Q: How can a small helical binder grip a site that is mostly loop, where nonpolar side chains lie among acidic groups and backbone atoms that need water or a hydrogen-bond partner? The target is a SAM-dependent methyltransferase from Alphaproteobacteria.

Target sequence: MTDELPVVLHVGCGVADPAKLPAQFFTPGEWRELRYDIDPDVAPDIVGSITDMSGIASASVDAVWSSHNVEHLYPHEVPVALSEFRRVLKPGAFALITLPDLQQVAELVAQGQMEEPAYLSPAGPIAPIDMIFGWRLPMAQGNLYMAHRTGFVQNSLKKAMDEAGFVGTQVIRDGQFALWAKGYAPLH

Starting binder: MTEKEKKIEELLEYKLKNSPNFRKVFDRVKEEEGLTDEEVLEKFFEGYKAMPDELLQSIIELQKQQ

The predicted pose of the binder on its target:
């Protein structure tokens, strides 16, 4: 028996917490998490930027998991990061990306709601301003990596992934202020 | 009870009385999680308490402009 569990590369992983892997996609005990983050203080397995993942070999991982991470890049950096996600995936493997649904958030702003909570997270109230510009709590505590520098709607995220070379990309709006995108590295 | 905690209680009381959007979110959390009013209030209270004082104060001041 080998054997090696399939590897999910968790980019922008933050502090270690197995519960951060969505169980619907990454059944507990059936995946090895490889933690990747720019912040060495969260003790990732590999310290690095998602715009330069040269420390990770091409075609080496079975999945990429990115939760609320890509919106922290500038727009011109997004194609670079998505190309790196595709590069590190084995042929036919997938990336799973979740991030704010800017269209749903903007609908609240159009109704005049910017600072009132839109929902309550385990870590506290989240308002449209937090989803558009970055979560104010950790930013006020000095963590400026939390600032948002771009945003996505369903079609723009699909376009970004398609242009990075993902195939079979589907993007779903979950109605809870998030987009969920799944795309595959080509077989060849 | 600290001064910060008193301000949070006043903020929440004000929002429940004066913000239909906040009440809607409050009621949704209550229904979706099967919680009492007091349990939902405690969750919001702890969330605001975790904020730095300057951020909380800006939220309080902006609330008064509505």
């Amino acid at each position: 028996m080998t054997d090696e569990l399939p590897v999910v590369l968790h980019v922008g992983c933050g502090v270690a917490d197995p519960a951060k892997l969505p169980a619907q996609f990454f059944t507990p005990g059936e995946w090895r998490e490889l933690r990747y983050d720019i912040d060495p203080d969260v003790a990732p397995d590999i310290v690095g930027s998602i715009t330069d993942m040269s420390g990770i070999a091409s075609a080496s991982v079975d999945a990429v998991w990115s939760s609320h991470n890509v919106e922290h890049l500038y727009p011109h950096e997004v194609p670079v990061a998505l190309s790196e996600f595709r590069r590190v995936l084995k042929p036919g493997a997938f990336a799973l990306i979740t991030l704010p649904d800017l269209q749903q958030v903007a609908e609240l702003v159009a109704q005049g709601q910017m600072e009132e909570p839109a929902y309550l997270s385990p870590a506290g109230p989240i308002a449209p301003i937090d989803m558009i510009f970055g979560w104010r709590l950790p930013m006020a505590q000095g963590n400026l990596y939390m600032a948002h520098r771009t945003g996505f709607v369903q079609n723009s995220l699909k376009k970004a992934m398609d242009e990075a070379g993902f195939v079979g990309t589907q993007v779903i709006r979950d109605g809870q202020f998030a987009l969920w995108a799944k795309g595959y590295a080509p077989l060849h | 009870m600290t001064e910060k905690e008193k301000k949070i209680e006043e903020l929440l009381e004000y929002k429940l009385k004066n913000s239909p959007n906040f009440r809607k979110v409050f009621d949704r959390v209550k229904e979706e999680e099967g919680l009492t009013d007091e349990e939902v209030l405690e969750k919001f209270f702890e969330g605001y308490k975790a904020m730095p004082d300057e951020l909380l104060q800006s939220i309080i001041e902006l609330q008064k402009q509505q």

A: It has to cover the greasy parts while satisfying the polar ones. Residues numbered above 100 here are the target's, and the rest are the binder's. All structures and effects on binding are computational predictions, not measurements. Each design edits the template, meaning the best binder so far.

Q: Is predicted binding worse or better with K43F?

A: Far worse. K43, in the binder's third helix, rests against target L120, but with phenylalanine the model cannot place the binder reliably. A ring might seem a natural partner for leucine, yet it may fit less well than lysine's flexible, charge-tipped chain.

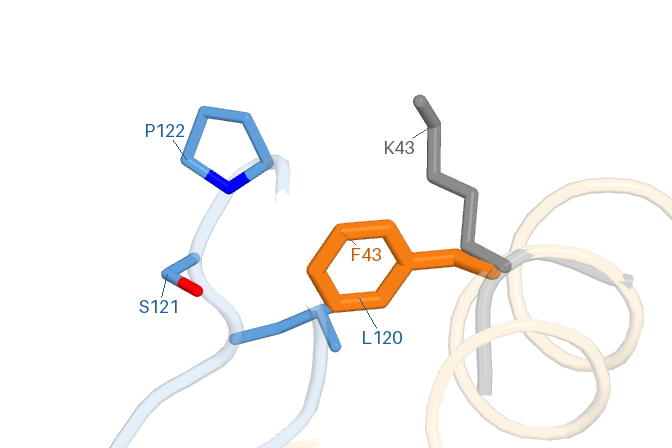
K43F overlaid on the template's pose near target L120, S121 and P122, with the old side chain gray, the new one orange and target residues blue. Dashes in these pictures mark polar contacts in a single prediction; some don't hold up in repeat predictions, and the text doesn't count them.

Q: Is S19N expected to gain affinity?

A: No, predicted affinity falls sharply. S19, in a binder loop, only grazes target E116, and asparagine leaves the binding mode uncertain. So light a contact hardly explains the loss, though the loop may need a small residue.

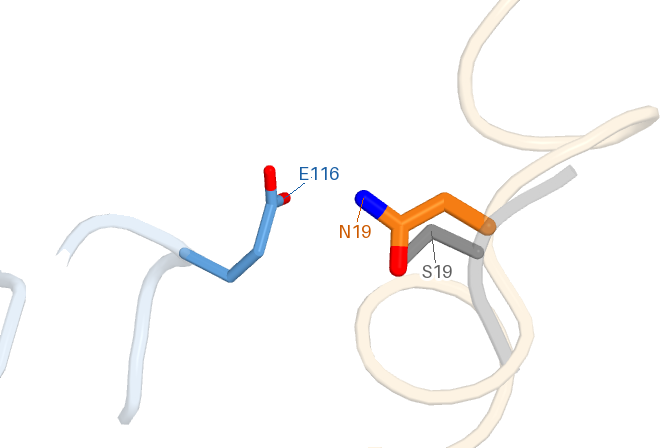
S19N beside target E116.

Q: Would V25F, A50L and L55V together disrupt binding?

A: Yes, severely, the model predicts. In the template, V25 in the second helix meets target A118 and Y119, A50 brushes L137 and Q141, and L55 in the fourth helix leans on R136. The variant has no dependable placement. All three positions stay hydrophobic, which suggests a problem of shape, but no single edit can be blamed.

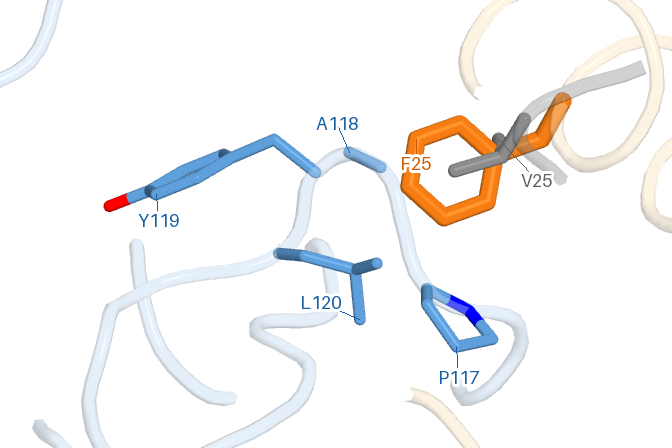
V25F near target P117, A118, Y119 and L120.

Q: Choose one label for K43R with L55I: beneficial, detrimental or neutral.

A: Detrimental, as computed. The contacts of K43 with target L120 and L55 with R136 give way to an uncertain arrangement. Arginine keeps the charge but has a broader tip, while isoleucine keeps the size but branches nearer the backbone. Either could spoil the fit.

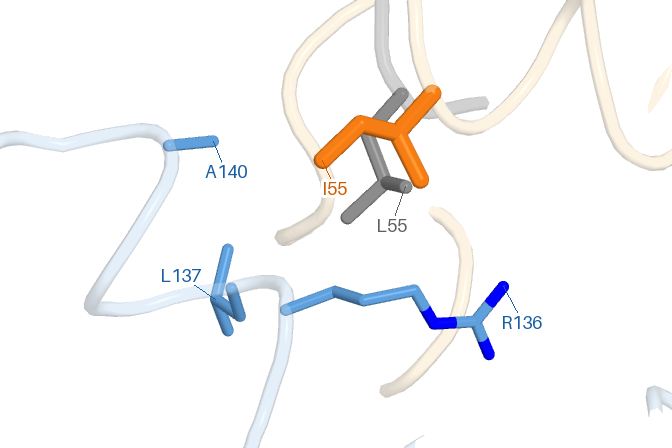
L55I near target R136, L137 and A140.

Q: Is binding worse or better with R28K and A50K?

A: Better in the prediction, so both edits enter the template. R28 gives up its hydrogen bond to the target's A118 backbone, and K28 finds no lasting partner. K50 still skims L137 and Q141 but also reaches P122 and A123. That reach may help, though the edits are not separated.

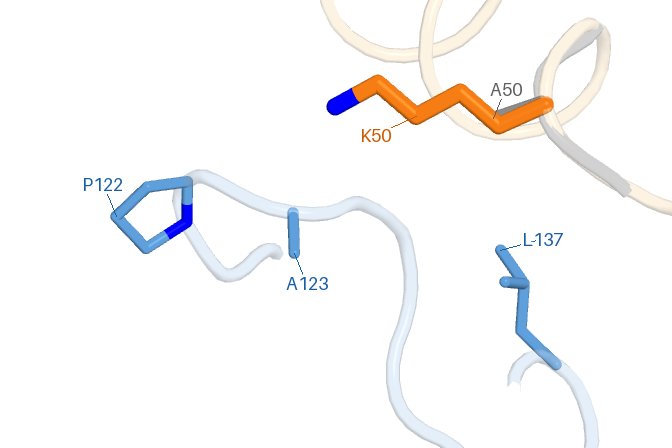
A50K near target P122, A123 and L137.

Q: Do V25I and I59W raise affinity?

A: No, they greatly reduce predicted affinity, and no convincing complex emerges. In the template, V25 sits against target A118 and Y119, while I59 lightly touches R136. Both edits add bulk, so crowding at either position is plausible.

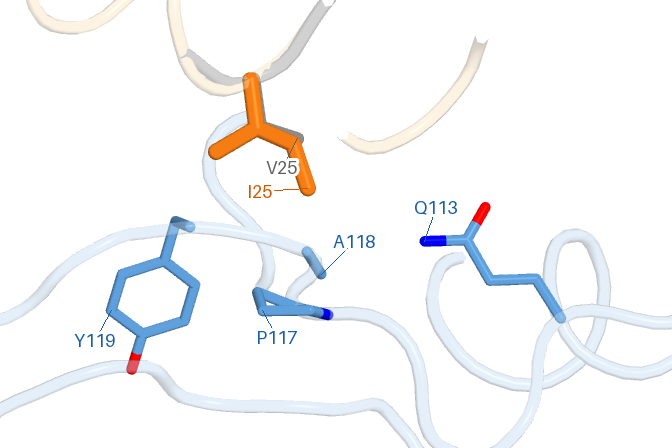
V25I overlaid on the template's pose near target Q113, P117, A118 and Y119.

Q: Would K43D, F44Y and L62E disrupt binding?

A: Yes, modelled binding suffers badly, with no trustworthy placement. K43 normally meets target L120, F44 covers P117, L120 and P125, and L62 lies by E115. The edits bring an acid and a hydroxyl to a nonpolar patch and another acid next to a glutamate. Any of these could be costly.

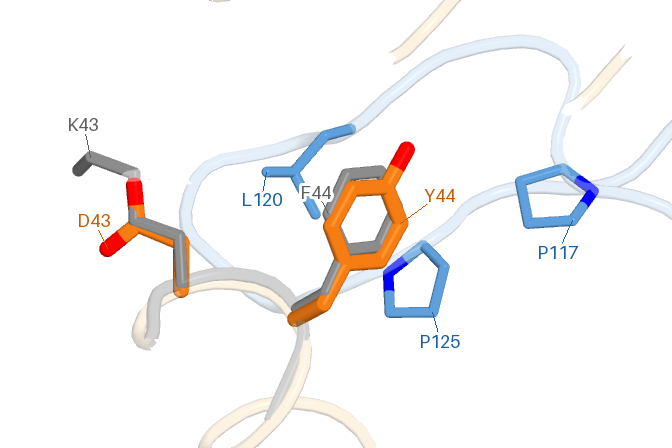
F44Y and K43D overlaid on the template's pose near target P117, L120 and P125.

Q: Which label fits N21Q?

A: Beneficial, by prediction, and it joins the template. N21, in the second helix, touches and hydrogen-bonds to target Q113. Glutamine trades that bond for one to the P117 backbone, while contacting both Q113 and E116. The extra methylene apparently lets the same amide reach a better partner.

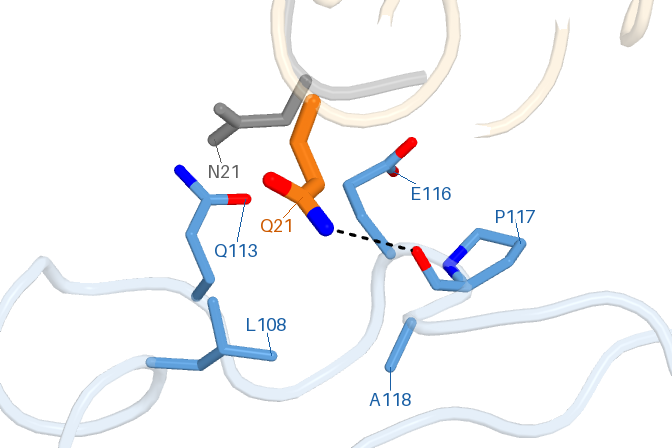
N21Q among target L108, Q113, E116, P117 and A118.

Q: Is binding worse or better with K15R and Q21K?

A: It is predicted to be worse. K15, in the first helix, forms a salt bridge with target E116, whereas R15 only skims E115, E116 and P117. K21 keeps the Q113 contact but loses E116 and the P117 backbone bond. Binder Q63 gains a hydrogen bond to E116, seemingly too little to compensate.

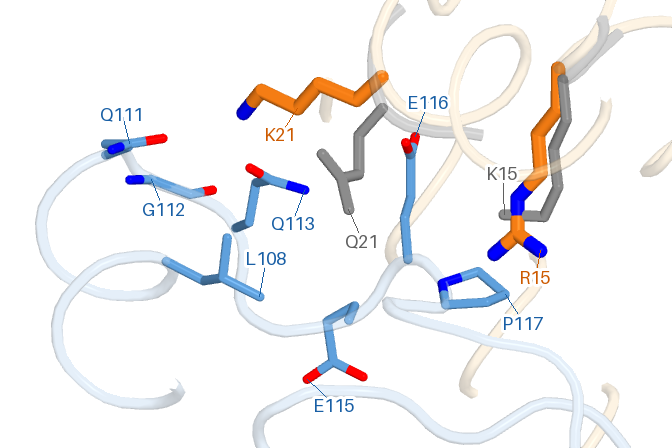
Q21K and K15R near target Q113, E115, E116 and P117.

Q: Is Q63E an affinity-gaining edit?

A: No, computed affinity drops. Q63, in the fourth helix, sits at the fringe of target E116. Glutamate has nearly the same shape but puts a negative charge close to that acid, so repulsion is the likely cause.

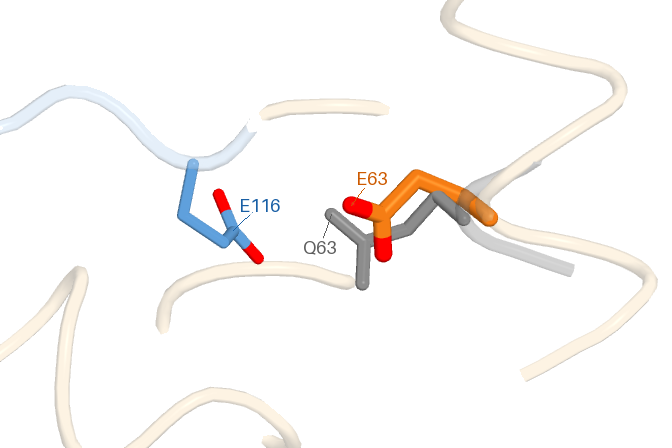
Q63E beside target E116.

Q: Would E54N, S58Y and L62K disrupt binding?

A: No, they enhance predicted binding, and all three are carried forward. Neither E54 nor S58 holds a steady target contact, and L62 only grazes E115 in this template. Now N54 brushes A140, Y58 lies against E115 and hydrogen-bonds to it, and K62 settles against it too. A hydroxyl and a positive charge plausibly suit this acid, but the credit belongs to the set.

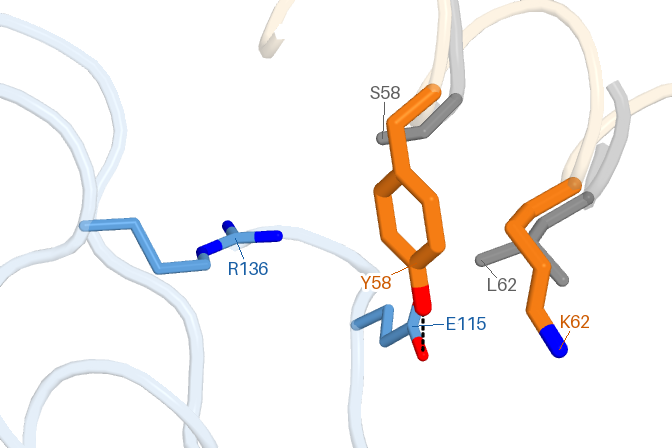
S58Y and L62K near target E115 and R136.

Q: Beneficial, detrimental or neutral: K43Y with K62P?

A: Strongly detrimental in the model. Y43 still touches target L120, as lysine does, but P62 loses contact with E115. Proline may distort the fourth helix, and a ring at 43 is already suspect, so both could contribute.

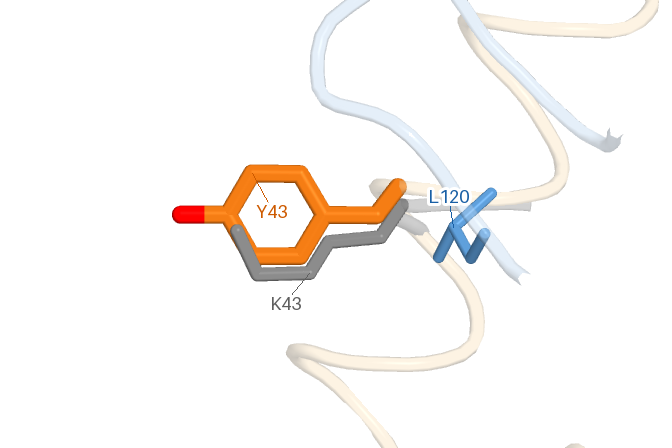
K43Y beside target L120.

Q: Is binding worse or better with Y48R?

A: Far worse, by prediction. Y48, in the third helix, rests on target P125, and with arginine the binder's position becomes doubtful. An aromatic face pairs well with a proline ring, and a flexible, charged chain is probably a poor substitute.

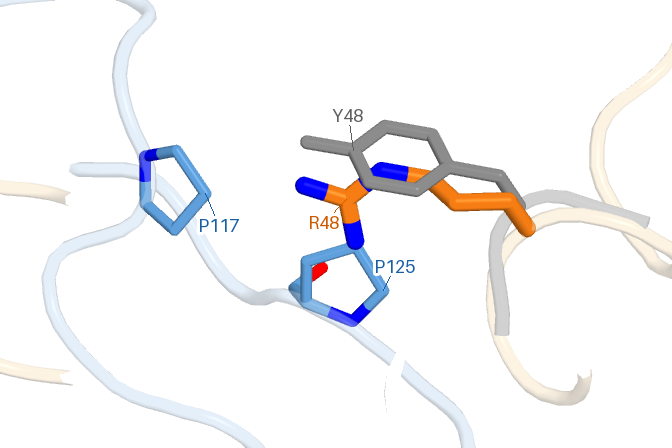
Y48R overlaid on the template's pose near target P117 and P125.

Q: Do Q21E, F44H and K50L improve affinity?

A: No, expected affinity drops steeply, and no reliable complex forms. Q21 donates a hydrogen bond to the target's P117 backbone, and K50 in this template donates one to the P122 backbone. Neither glutamate nor leucine has a side chain suited to that job. Histidine also makes F44's cover over P117, L120 and P125 more polar. Their shares of the loss are unknown.

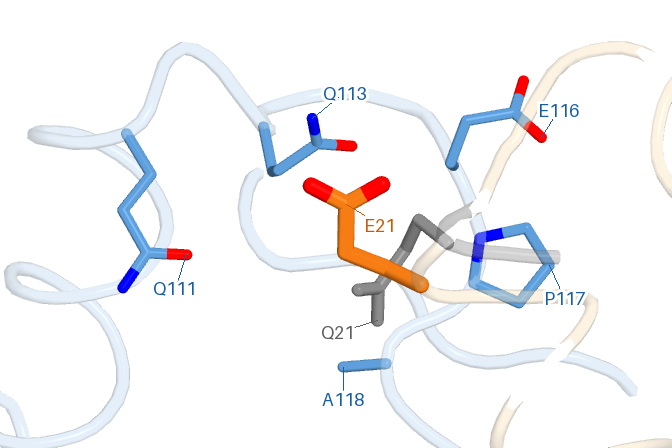
Q21E overlaid on the template's pose near target Q113, E116, P117 and A118.

Q: Would K15R, M51Q and Y58F disrupt binding?

A: Yes, predicted binding weakens. R15 again loses the salt bridge to target E116. M51, in a binder loop, nestles against P125 and L137, which the more polar glutamine only brushes. F58 lacks the hydroxyl that bonds to E115, and merely skims E115 and R136. Unedited Q21 also loses its E116 contact and P117 bond, so the damage seems to spread.

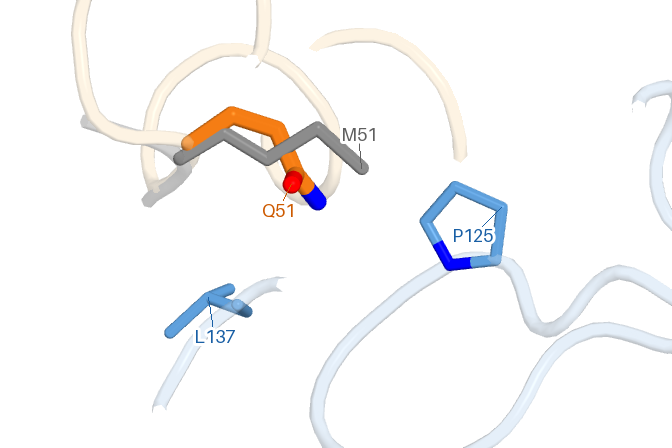
M51Q near target P125 and L137.

Q: Which label fits F44I with K50E?

A: Detrimental, by a wide computed margin, with no clear binding mode. Isoleucine is hydrophobic but may not span target P117, L120 and P125 as F44 does. Glutamate cannot replace K50 as a donor to the P122 backbone. Either loss might be enough.

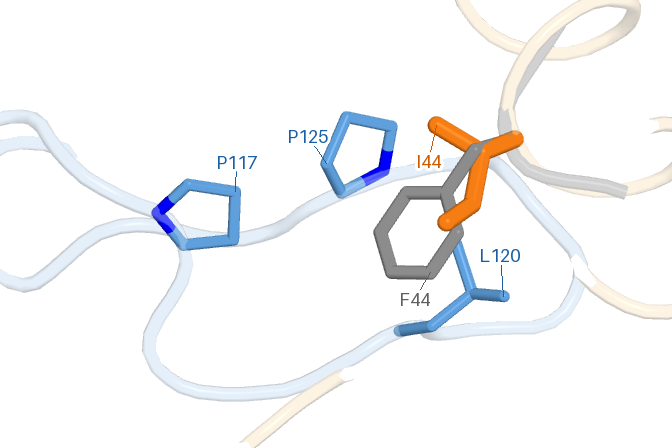
F44I overlaid on the template's pose near target P117, L120 and P125.

Q: Is binding worse or better with P52L and I59K?

A: Much worse in the prediction, which leaves the binder's placement unresolved. P52 sits against target A140 and Q141, and I59 lies lightly by R136. Leucine may loosen the loop that proline stiffens, and lysine may be repelled by the arginine.

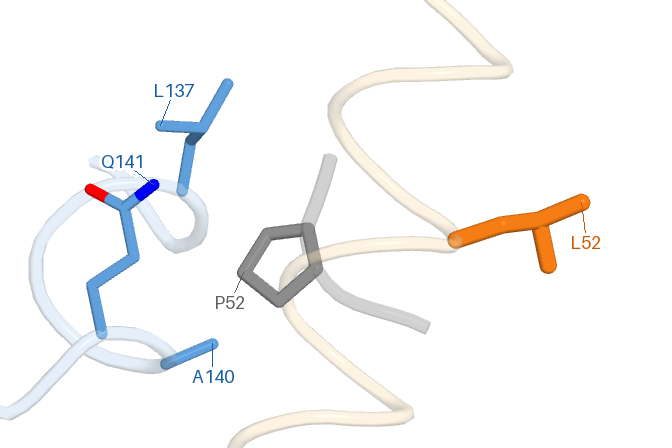
P52L overlaid on the template's pose near target L137, A140 and Q141.

Q: Does K43W gain affinity?

A: No, predicted affinity is greatly reduced. Tryptophan touches target L120 just as lysine does, so the contacts do not explain the loss. Together with K43F, it suggests that this position dislikes rings or needs its lysine.

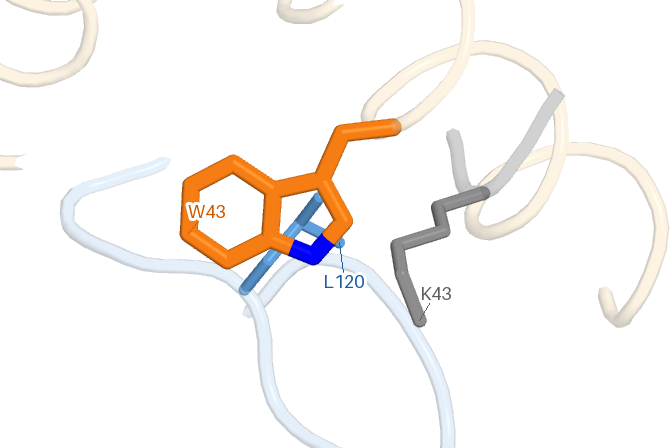
K43W beside target L120.

Q: Which design is best overall?

A: The one carrying N21Q, R28K, A50K, E54N, S58Y and L62K. It is predicted to bind far better than the start, with a confidently modelled interface.

Final binder: MTEKEKKIEELLEYKLKNSPQFRKVFDKVKEEEGLTDEEVLEKFFEGYKKMPDNLLQYIIEKQKQQ

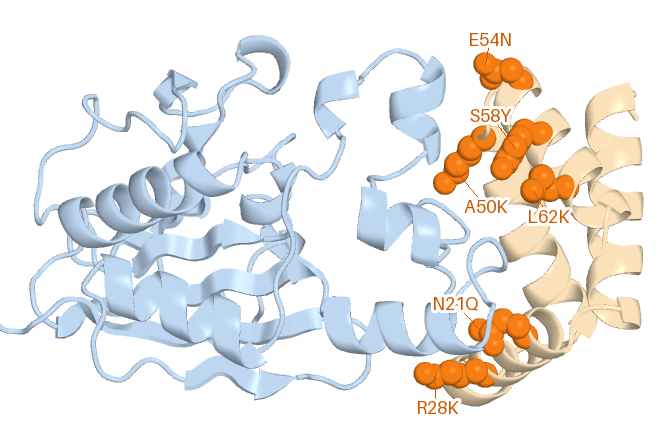
The whole final complex, with the target pale blue, the binder pale orange and side chains that differ from the start as orange spheres.

Q: What does this target want from a binder?

A: The predictions favor a closely fitted nonpolar center. Binder F22 and F44 cover target P117, V25 meets A118 and Y119, and V29, F44 and the chain of K43 surround L120. Y48 and M51 cover P125, while M51, P52 and L55 meet the target helix from R136 to Q141.

Around that center, they favor polar groups with the right reach: Q21 and K50 bonding to the backbone of P117 and P122, K15 and a small S19 engaging E116, and Y58 and K62 beside E115.

They disfavor rings at 43, arginine at 48, asparagine at 19 and an acid at 63 next to E116. With less certainty, since those edits come in groups, they also argue against extra bulk at 25, replacing F44, arginine at 15 and proline at 62.